The target was a polymerase beta nucleotidyltransferase domain-containing protein from Actinomycetes.

Target sequence: MYRPLSELMSVSFGPVPVLTDALAGLEGVERAYIYGSWAARYNGEPGLPPADVDVLVVGAPDADAIFDLAEEASRRLRREVNVHRVSAAAWEARTDDPFLTSVRGRPLVRLNLDLEAQ

Starting antibody Fv, numbered sequentially along each chain: VH: QVHLVQSGAEVKKPGASVKVSCKASGYTFTKHEIHWVRQAPGQRLEWMGWILPSFDITRYSQKFQDRVTITRDTSASTAYMELSSLRSEDTAVYYCALVGGRRYSLGFDIWGQGTMVTVSS VL: DIVMTQSPDSLAVSLGERATINCKSSQNLYHSDLQKNALAWYQQKPGQPPKLLFYWVSTRASGVPDRFSGSGSGTDFTLTISSLQAEDVAVYYCHQRLEQPYTFGGGTKVEIK

Here is the predicted structure of the unmutated complex.
């Protein structure tokens, strides 16, 4: 009795490389973060393993492509991936938006999209 | 440094299909959308669709949606555009293109050399 | 579909003179999330793929000479060649990236008079 090693490796692939690979290629994305409980655990806060992965996308990507990306990422990661998109202006402005205030007040994991300015 | 190299010219009869390849080099293949754009002789450029290779996400212009299929082979760093049920008005140069610089610029600054597809009876 | 209309269809200009190419879109190209007008200009010479000149109306692509400039907003856009050179003989296209299908203008052929 033993688990196949390949199955354990598939489950252990983290959201960071999967989401980075997809979002780096998508036009209109300026920045992306993982937030919420997953980011908190990633940064060392104790708690139960998170059931889902919350992703913030800053920019103006194609909306339908973002939904398809979230669906495929959920399938690959075997957890729900929730994507919230905000404009660069909204993210950079000080606003009264309770959601953005909450996101900013907790740990974030910035995805390295490897987007170099020329 | 970033290059898109397309397959050679094709001559087809009406009703046939054509599959044009676009091989990428000089960058990580999954890091760009690949767009397809065609141009009939003496006519304007016409956008056909795109693929995001990493997740195999595609979008098509509604005009072509019933006849075009865009695919990729990540191991070969190659995208493909297949157009079926060809007609004489599909005679055009077919280009692949991408945004090589800042992704949100939305400007196609990298183009393949073009593939002439001639549809004649 | 956003219709892109260029004028004139062709333009003959003496060397060293100003060439002006107009592009009108059927709807406003301002992208509120980017705070930019999603319009690009391309130059195309015979037998070659298009070459990007400008994106976001007026942002110059790499290697584009200073005699080229892009301007406009909303629905009305202009490409200007301040002093036409022999190598500027080409067809010029405007292109919108606001919404799919991403449409091009009909083109303006620039020739030496």
């Amino acid at each position: 009795m033993y688990r196949p090693l390949s199955e354990l490796m598939s489950v252990s692939f983290g959201p960071v490389p999967v989401l980075t690979d997809a979002l780096a290629g998508l036009e209109g994305v300026e920045r992306a973060y993982i937030y919420g409980s997953w980011a908190a655990r990633y940064n060392g806060e104790p708690g139960l393993p998170p059931a889902d992965v919350d992703v913030l996308v800053v920019g103006a990507p194609d909306a339908d492509a973002i939904f398809d990306l979230a669906e495929e990422a959920s399938r690959r990661l075997r957890r729900e991936v929730n994507v919230h998109r905000v404009s660069a202006a909204a993210w950079e402005a000080r606003t009264d938006d309770p959601f953005l205030t909450s996101v900013r007040g907790r740990p974030l994991v910035r995805l390295n999209l490897d987007l170099e300015a020329q | 440094q970033v290059h898109l190299v397309q397959s050679g010219a094709e001559v087809k009869k009406p009703g046939a299909s054509v599959k044009v390849s676009c091989k990428a080099s000089g960058y990580t293949f999954t890091k760009h959308e690949i767009h397809w754009v065609r141009q009939a002789p003496g006519q304007r450029l016409e956008w056909m669709g795109w693929i995001l290779p990493s997740f195999d996400i595609t979008r098509y212009s509604q005009k072509f949606q019933d006849r075009v299929t865009i695919t990729r082979d990540t191991s070969a760093s190659t995208a493909y555009m297949e157009l079926s049920s060809l007609r004489s008005e599909d005679t055009a140069v077919y280009y692949c293109a991408l945004v090589g610089g800042r992704r949100y610029s939305l400007g196609f600054d990298i183009w393949g050399q073009g593939t002439m597809v001639t549809v004649s009876s | 579909d956003i219709v892109m209309t260029q004028s004139p269809d062709s333009l003959a200009v003496s060397l060293g003179e100003r060439a002006t190419i107009n592009c009108k879109s059927s709807q406003n190209l301002y992208h509120s999330d980017l705070q930019k007008n999603a319009l690009a200009w391309y130059q195309q010479k015979p037998g070659q793929p298009p070459k990007l000149l400008f994106y976001w109306v007026s942002t110059r692509a790499s290697g584009v000479p200073d005699r080229f400039s892009g301007s406009g907003s909303g629905t009305d856009f202009t490409l200007t060649i301040s002093s036409l050179q022999a190598e500027d003989v080409a067809v010029y296209y405007c292109h919108q990236r606001l919404e799919q299908p991403y449409t091009f203008g009909g083109g303006t052929k620039v020739e030496i008079k």

All structures and binding effects described here, however plausible, were computed rather than measured.

The first variant, VL p.Asp33Phe, was predicted to bind far more weakly than the starting design, which remained the reference. VL Asp33 had formed a salt bridge with target Arg85 and rested against Ala60 and Ser87. Phenylalanine cannot supply that charge pairing, but the variant could not be placed reliably on the target, so this explanation was tentative.

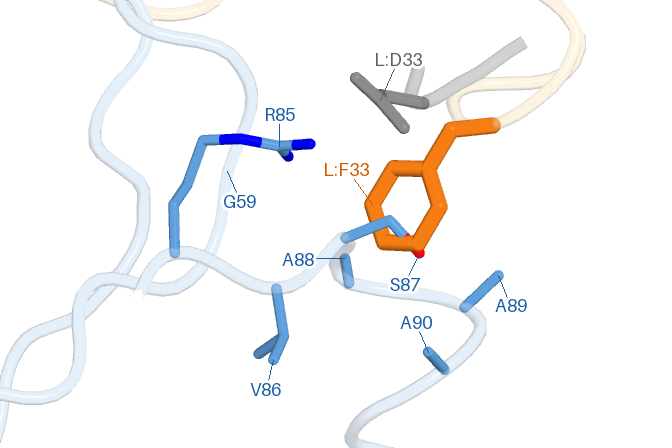
VL p.Asp33Phe is overlaid on the starting pose near target Arg85 and Ser87, with the old side chain gray, the new one orange and target residues blue. Dashes in these pictures mark polar contacts in a single prediction; the discussion ignores those that don't recur across predictions.

VH p.Glu33Thr was predicted to improve binding and became the reference. The glutamate had sat close to target Glu27, which is also negative. Threonine kept the main-chain hydrogen bond with target Gly25 and traded a bond to the Glu27 backbone for another to the Gly25 backbone. Relief of charge repulsion probably helped, as did a well-placed hydroxyl.

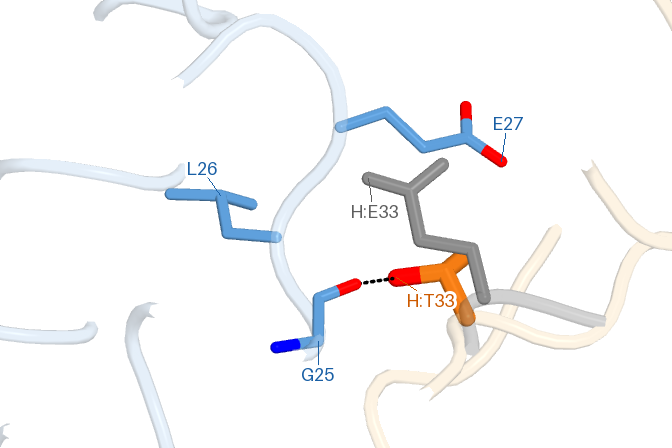
VH p.Glu33Thr is shown beside target Gly25, Leu26 and Glu27.

With VH p.Thr33Asn + p.Tyr104Gly, predicted affinity was lower than for the reference. VH Asn33 lacked threonine's side-chain bond to target Gly25, and VH Gly104 gave up the tyrosine's packing against target Gly28 and Glu30. New contacts elsewhere evidently did not compensate, and either mutation could have been responsible.

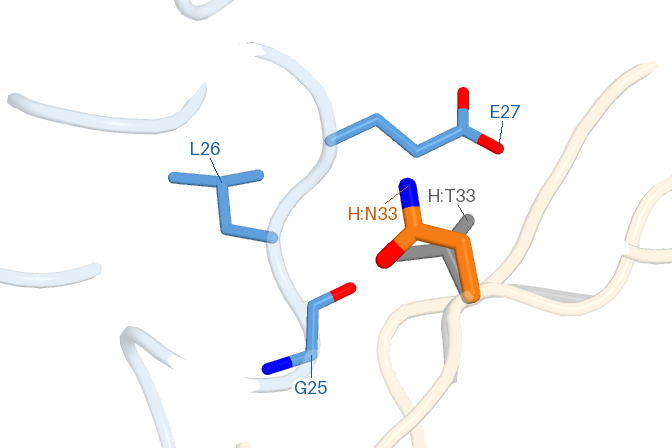
VH p.Thr33Asn is shown with target Gly25, Leu26 and Glu27.

VH p.Ser54Ala left predicted binding essentially unchanged and was set aside. Like serine, alanine touched target Asp21 and hydrogen-bonded through its backbone to Arg76, and it also reached Ala22. The serine hydroxyl therefore seemed dispensable.

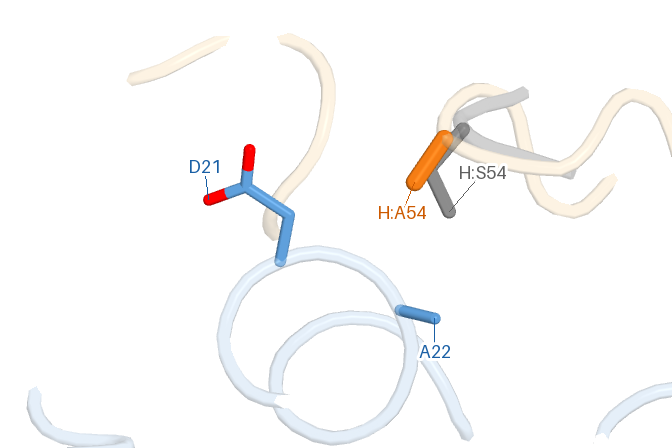
VH p.Ser54Ala is shown next to target Asp21 and Ala22.

VH p.Phe55Trp was predicted to destabilize the complex. The phenylalanine had nestled among the target's helical residues Val18, Ala22, Leu69, Glu72, Ala73 and Arg76. Tryptophan gained a hydrogen bond to target Asp21 but lost Leu69, and the bonds from VH Thr30 to target Asp21 and from VH Ser54 to target Arg76 disappeared. The larger ring probably disturbed the fit of its neighbors.

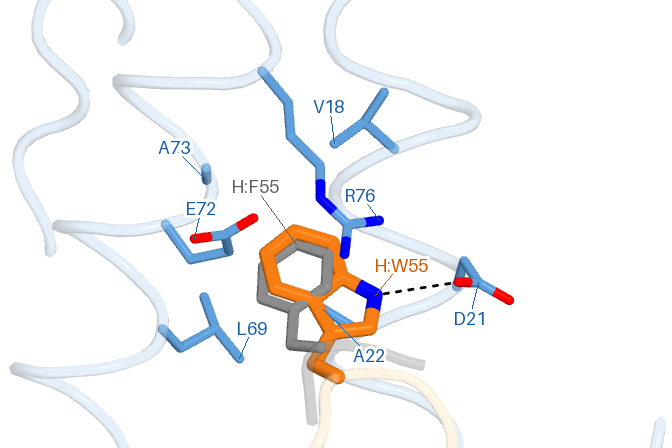
VH p.Phe55Trp is shown among target Val18, Asp21, Ala22, Leu69 and Arg76.

For VH p.Lys31His, predicted affinity was higher, and the mutation was carried forward. Lysine had contacted only target Ala24. Histidine kept that contact, hydrogen-bonded to target Asp21 and lay against Asp21, Leu115 and Glu116. Its compact polar ring seemed to suit this acidic patch better than a flexible, positively charged chain.

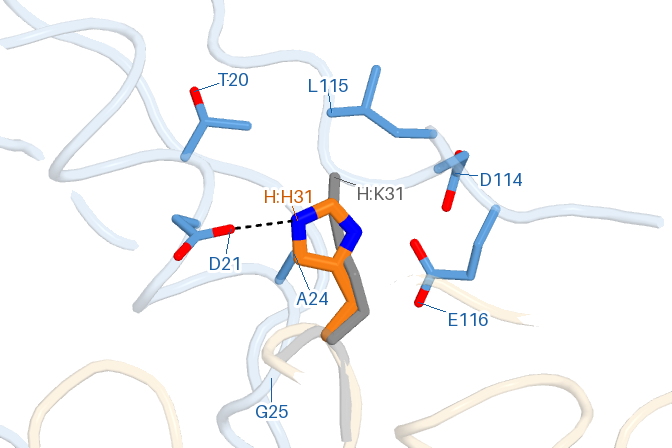
VH p.Lys31His is shown with target Asp21, Ala24, Leu115 and Glu116.

VH p.Phe55Trp + p.Arg103His was predicted to impair binding severely. Tryptophan again bonded to target Asp21, and the link from VH Ser54 to target Arg76 again vanished. VH Arg103 had hydrogen-bonded to the backbone of target Leu113, whereas histidine found no lasting contact, although VH Arg102 now reached target Ala24 and Leu113. Both mutations may have contributed.

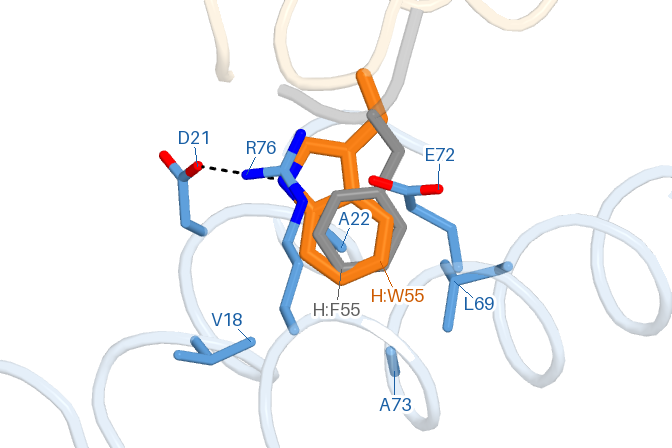
VH p.Phe55Trp is shown amid target Asp21, Leu69, Glu72 and Arg76.

The variant VH p.Ser54Ala + p.Leu106Phe was predicted to bind more tightly, and both mutations entered the reference. VH Leu106 had only grazed target Glu27 and Gly28, but phenylalanine settled against both, while VH Arg103 gained contact with target Val29. Because the alanine preserved serine's contacts and had been neutral alone in an earlier background, the broad aromatic ring was the likelier source of the gain.

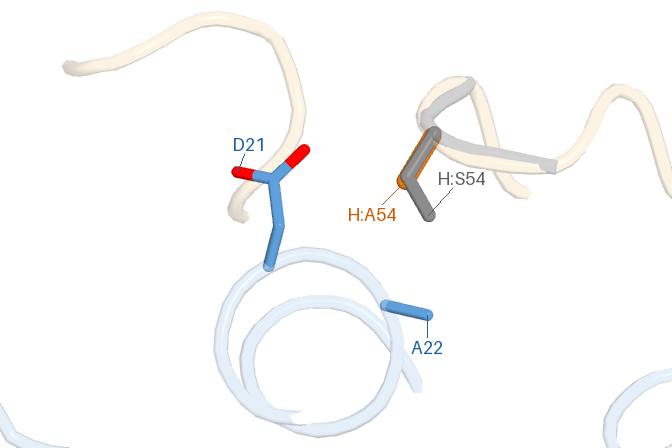
VH p.Ser54Ala is shown alongside target Asp21 and Ala22.

VH p.Leu52Trp lowered predicted affinity. Leucine had lain against target Gly25 and Leu26. Tryptophan kept Leu26, reached Ala22, Ala65 and Leu69, and hydrogen-bonded to the Ala22 backbone. However, VH Trp50, Ile57 and Arg59 lost their packing with target Ala65, Leu69 and Asp64, respectively. The bulky ring apparently won its contacts at its neighbors' expense.

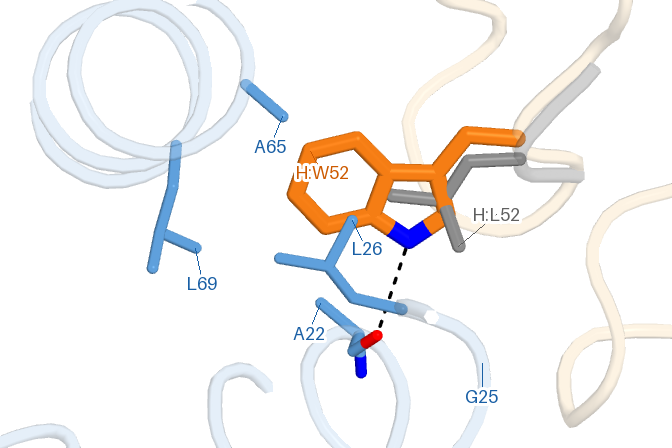
VH p.Leu52Trp is shown among target Ala22, Leu26, Ala65 and Leu69.

VH p.Arg103Ile + VL p.Asp33Arg was predicted to destabilize the complex greatly. In the reference, VH Arg103 bonded to the backbone of target Ala24, Gly28 and Leu113 and formed a salt bridge with Asp114. Isoleucine merely touched target Val29. Meanwhile, VL Arg33 replaced the salt bridge to target Arg85 with a pairing of positive charges. Both changes looked costly, but their shares could not be separated.

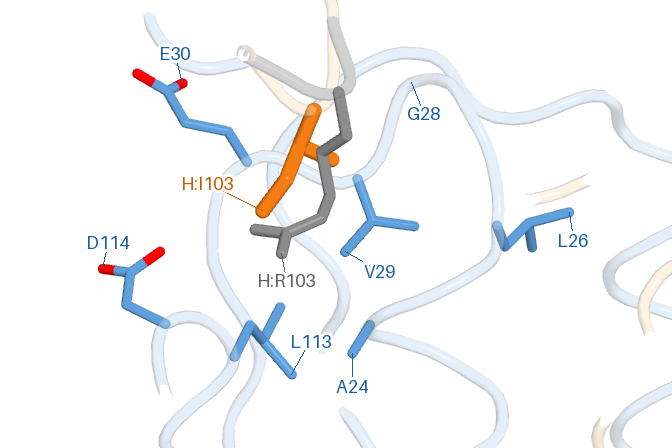
VH p.Arg103Ile is shown with target Ala24, Val29, Leu113 and Asp114.

Predicted affinity stayed about the same with VL p.Asp33Glu, so the reference stood. Glutamate preserved the salt bridge to target Arg85 and the contact with Ser87, although some VH contacts lapsed elsewhere. Negative charge seemed to matter more here than side-chain length.

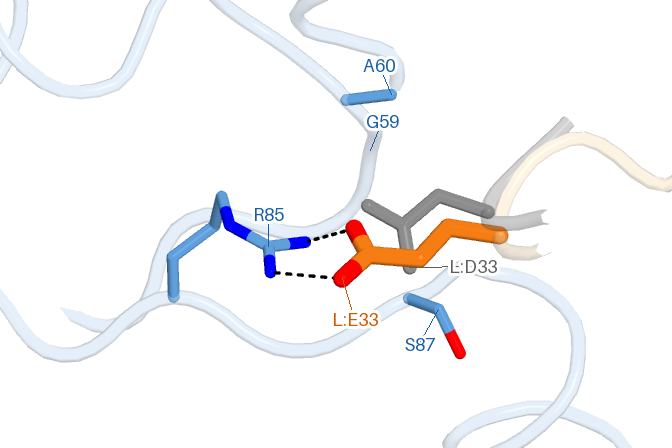
VL p.Asp33Glu is shown near target Ala60, Arg85 and Ser87.

VH p.Arg103Lys had no clear effect on predicted binding and was not adopted. Lysine retained the hydrogen bonds to the backbone of target Ala24 and Gly28 but lost the contacts with Val29, Leu113 and Asp114. This suggested that the retained bonds mattered more than the salt bridge.

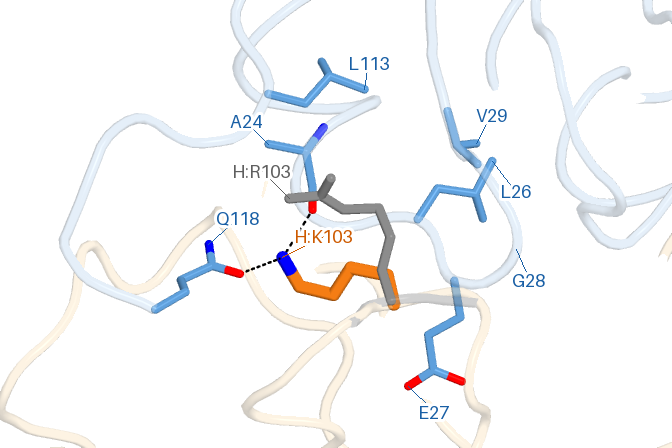
VH p.Arg103Lys is shown beside target Ala24, Gly28, Val29 and Leu113.

With VH p.His31Asp + p.Tyr104His, the antibody was predicted to bind much more weakly. VH Asp31 exchanged histidine's hydrogen bonds to target Asp21 and Glu116 for a bond to Gln118 and contact with Leu115, and VH Thr30 also let go of target Asp21. VH His104 still covered target Gly28 and Glu30. Placing a carboxylate at an acidic patch was a plausible cause, though neither mutation was tested alone.

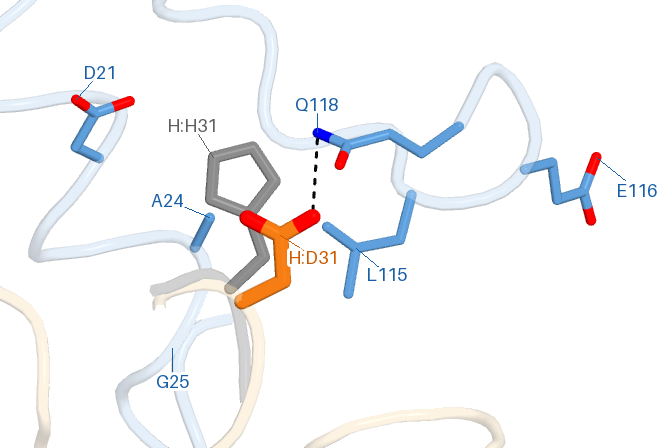
VH p.His31Asp is shown with target Asp21, Leu115, Glu116 and Gln118.

Predicted affinity was far lower for VH p.Leu52Met + p.Phe55Trp. Methionine held target Leu26 but lost Gly25. Tryptophan touched the same residues as phenylalanine, yet VH Ala54 lost its contact with target Ala22 and its backbone bond to Arg76. That bond had broken in the earlier VH Trp55 variants too, hinting at crowding, although methionine may have added to the penalty.

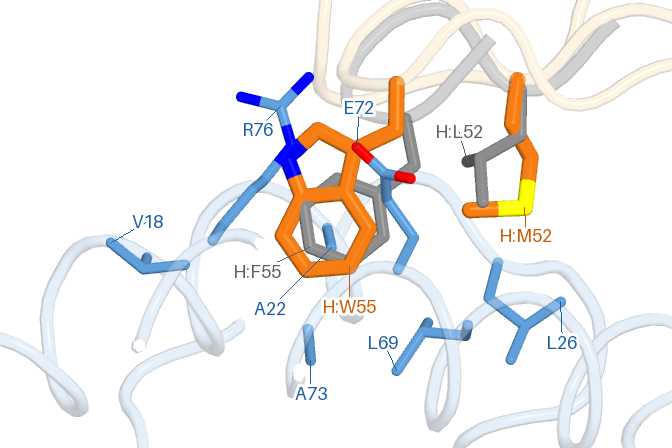
VH p.Leu52Met + p.Phe55Trp is shown among target Ala22, Leu26, Leu69 and Arg76.

VH p.Thr33Tyr was predicted to impair binding sharply. Tyrosine spread over target Gly25, Leu26 and Glu27 but lost threonine's hydrogen bonding to Gly25, and VH Ala54, Ile57 and Val99 each lost packing. The ring was probably too large to let the binder and target backbones meet.

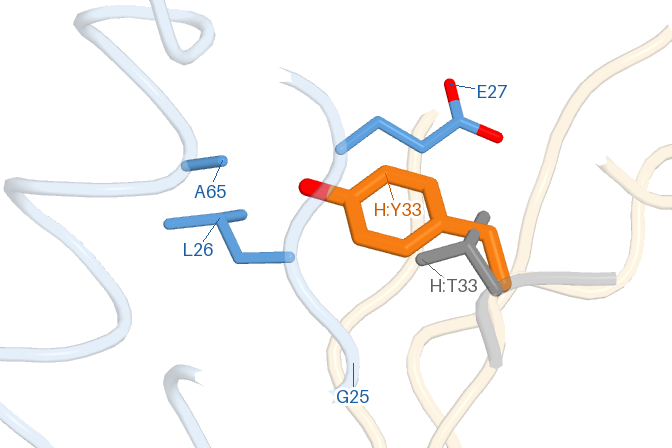
VH p.Thr33Tyr is shown against target Gly25, Leu26, Glu27 and Ala65.

VL p.Gln100Thr was predicted neither to stabilize nor to destabilize the complex appreciably, and the reference was kept. Glutamine had only brushed target Asp62, and threonine made no persistent contact, so there was apparently little to lose.

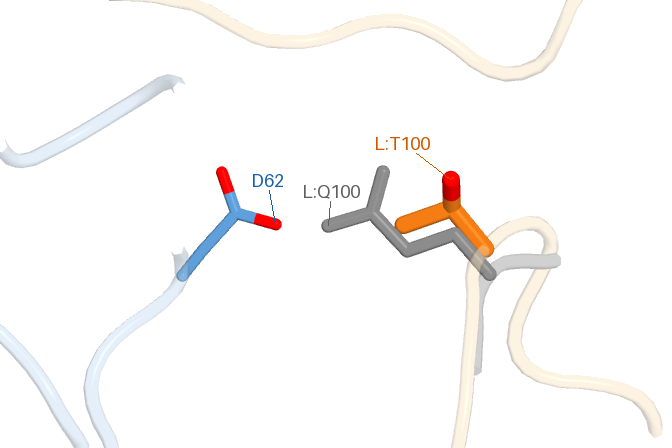
VL p.Gln100Thr is shown near target Asp62.

The variant VH p.Ala54Gly was predicted to bind more weakly. Glycine kept the backbone bond to target Arg76 but no longer touched Asp21 or Ala22, and VH Arg103 lost its salt bridge to target Asp114. Since serine and alanine had performed alike, a small side chain probably helped by filling space or restraining the loop.

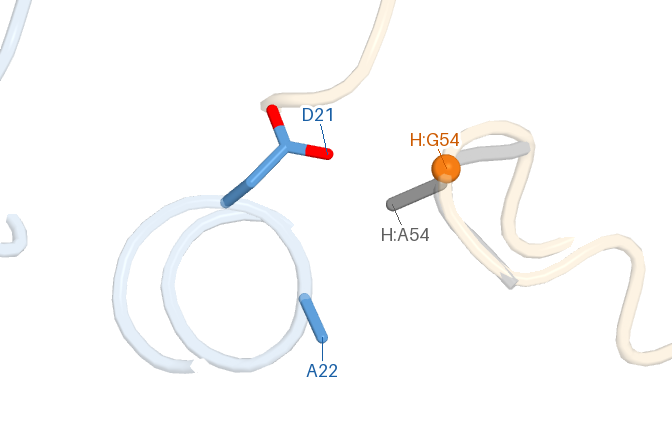
VH p.Ala54Gly is shown beside target Asp21 and Ala22.

The best design overall carried VH p.Lys31His + p.Glu33Thr + p.Ser54Ala + p.Leu106Phe. It was predicted to bind far more tightly than the starting antibody, and its interface was modelled with confidence.

Final sequence: VH: QVHLVQSGAEVKKPGASVKVSCKASGYTFTHHTIHWVRQAPGQRLEWMGWILPAFDITRYSQKFQDRVTITRDTSASTAYMELSSLRSEDTAVYYCALVGGRRYSFGFDIWGQGTMVTVSS VL: DIVMTQSPDSLAVSLGERATINCKSSQNLYHSDLQKNALAWYQQKPGQPPKLLFYWVSTRASGVPDRFSGSGSGTDFTLTISSLQAEDVAVYYCHQRLEQPYTFGGGTKVEIK

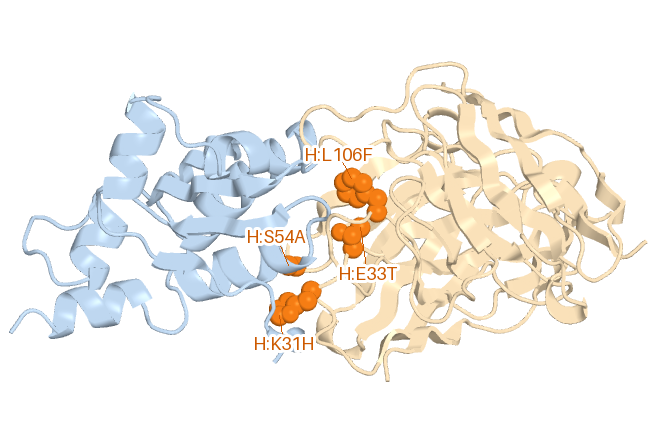
The whole final complex is shown with the target pale blue, the binder pale orange and the side chains that differ from the start as orange spheres.

Against this largely acidic surface, the predictions favored an interface carried mainly by VH. They preferred histidine at VH 31, bonding to target Asp21 and Glu116, and a small, neutral threonine at VH 33, bonding to the target backbone at Gly25. Along the target's helices, they favored leucine at VH 52, alanine or serine at VH 54 and phenylalanine at VH 55. Added bulk appeared useful at VH 106, where phenylalanine reached target Glu27 and Gly28. A long, basic arginine or lysine suited VH 103, and either acidic residue suited VL 33, opposite target Arg85. The salt bridges from VH Arg59 to target Asp62 and Asp68, and from VL Arg97 to target Glu27, were present in both the starting and final designs but were never tested by mutation.

The predictions disfavored acidic residues facing target acids, as at VH 33 and probably VH 31, and argued against removing the negative charge at VL 33. They also disfavored glycine at VH 54 and oversized rings at VH 33, 52 and 55, where added bulk came with lost contacts nearby.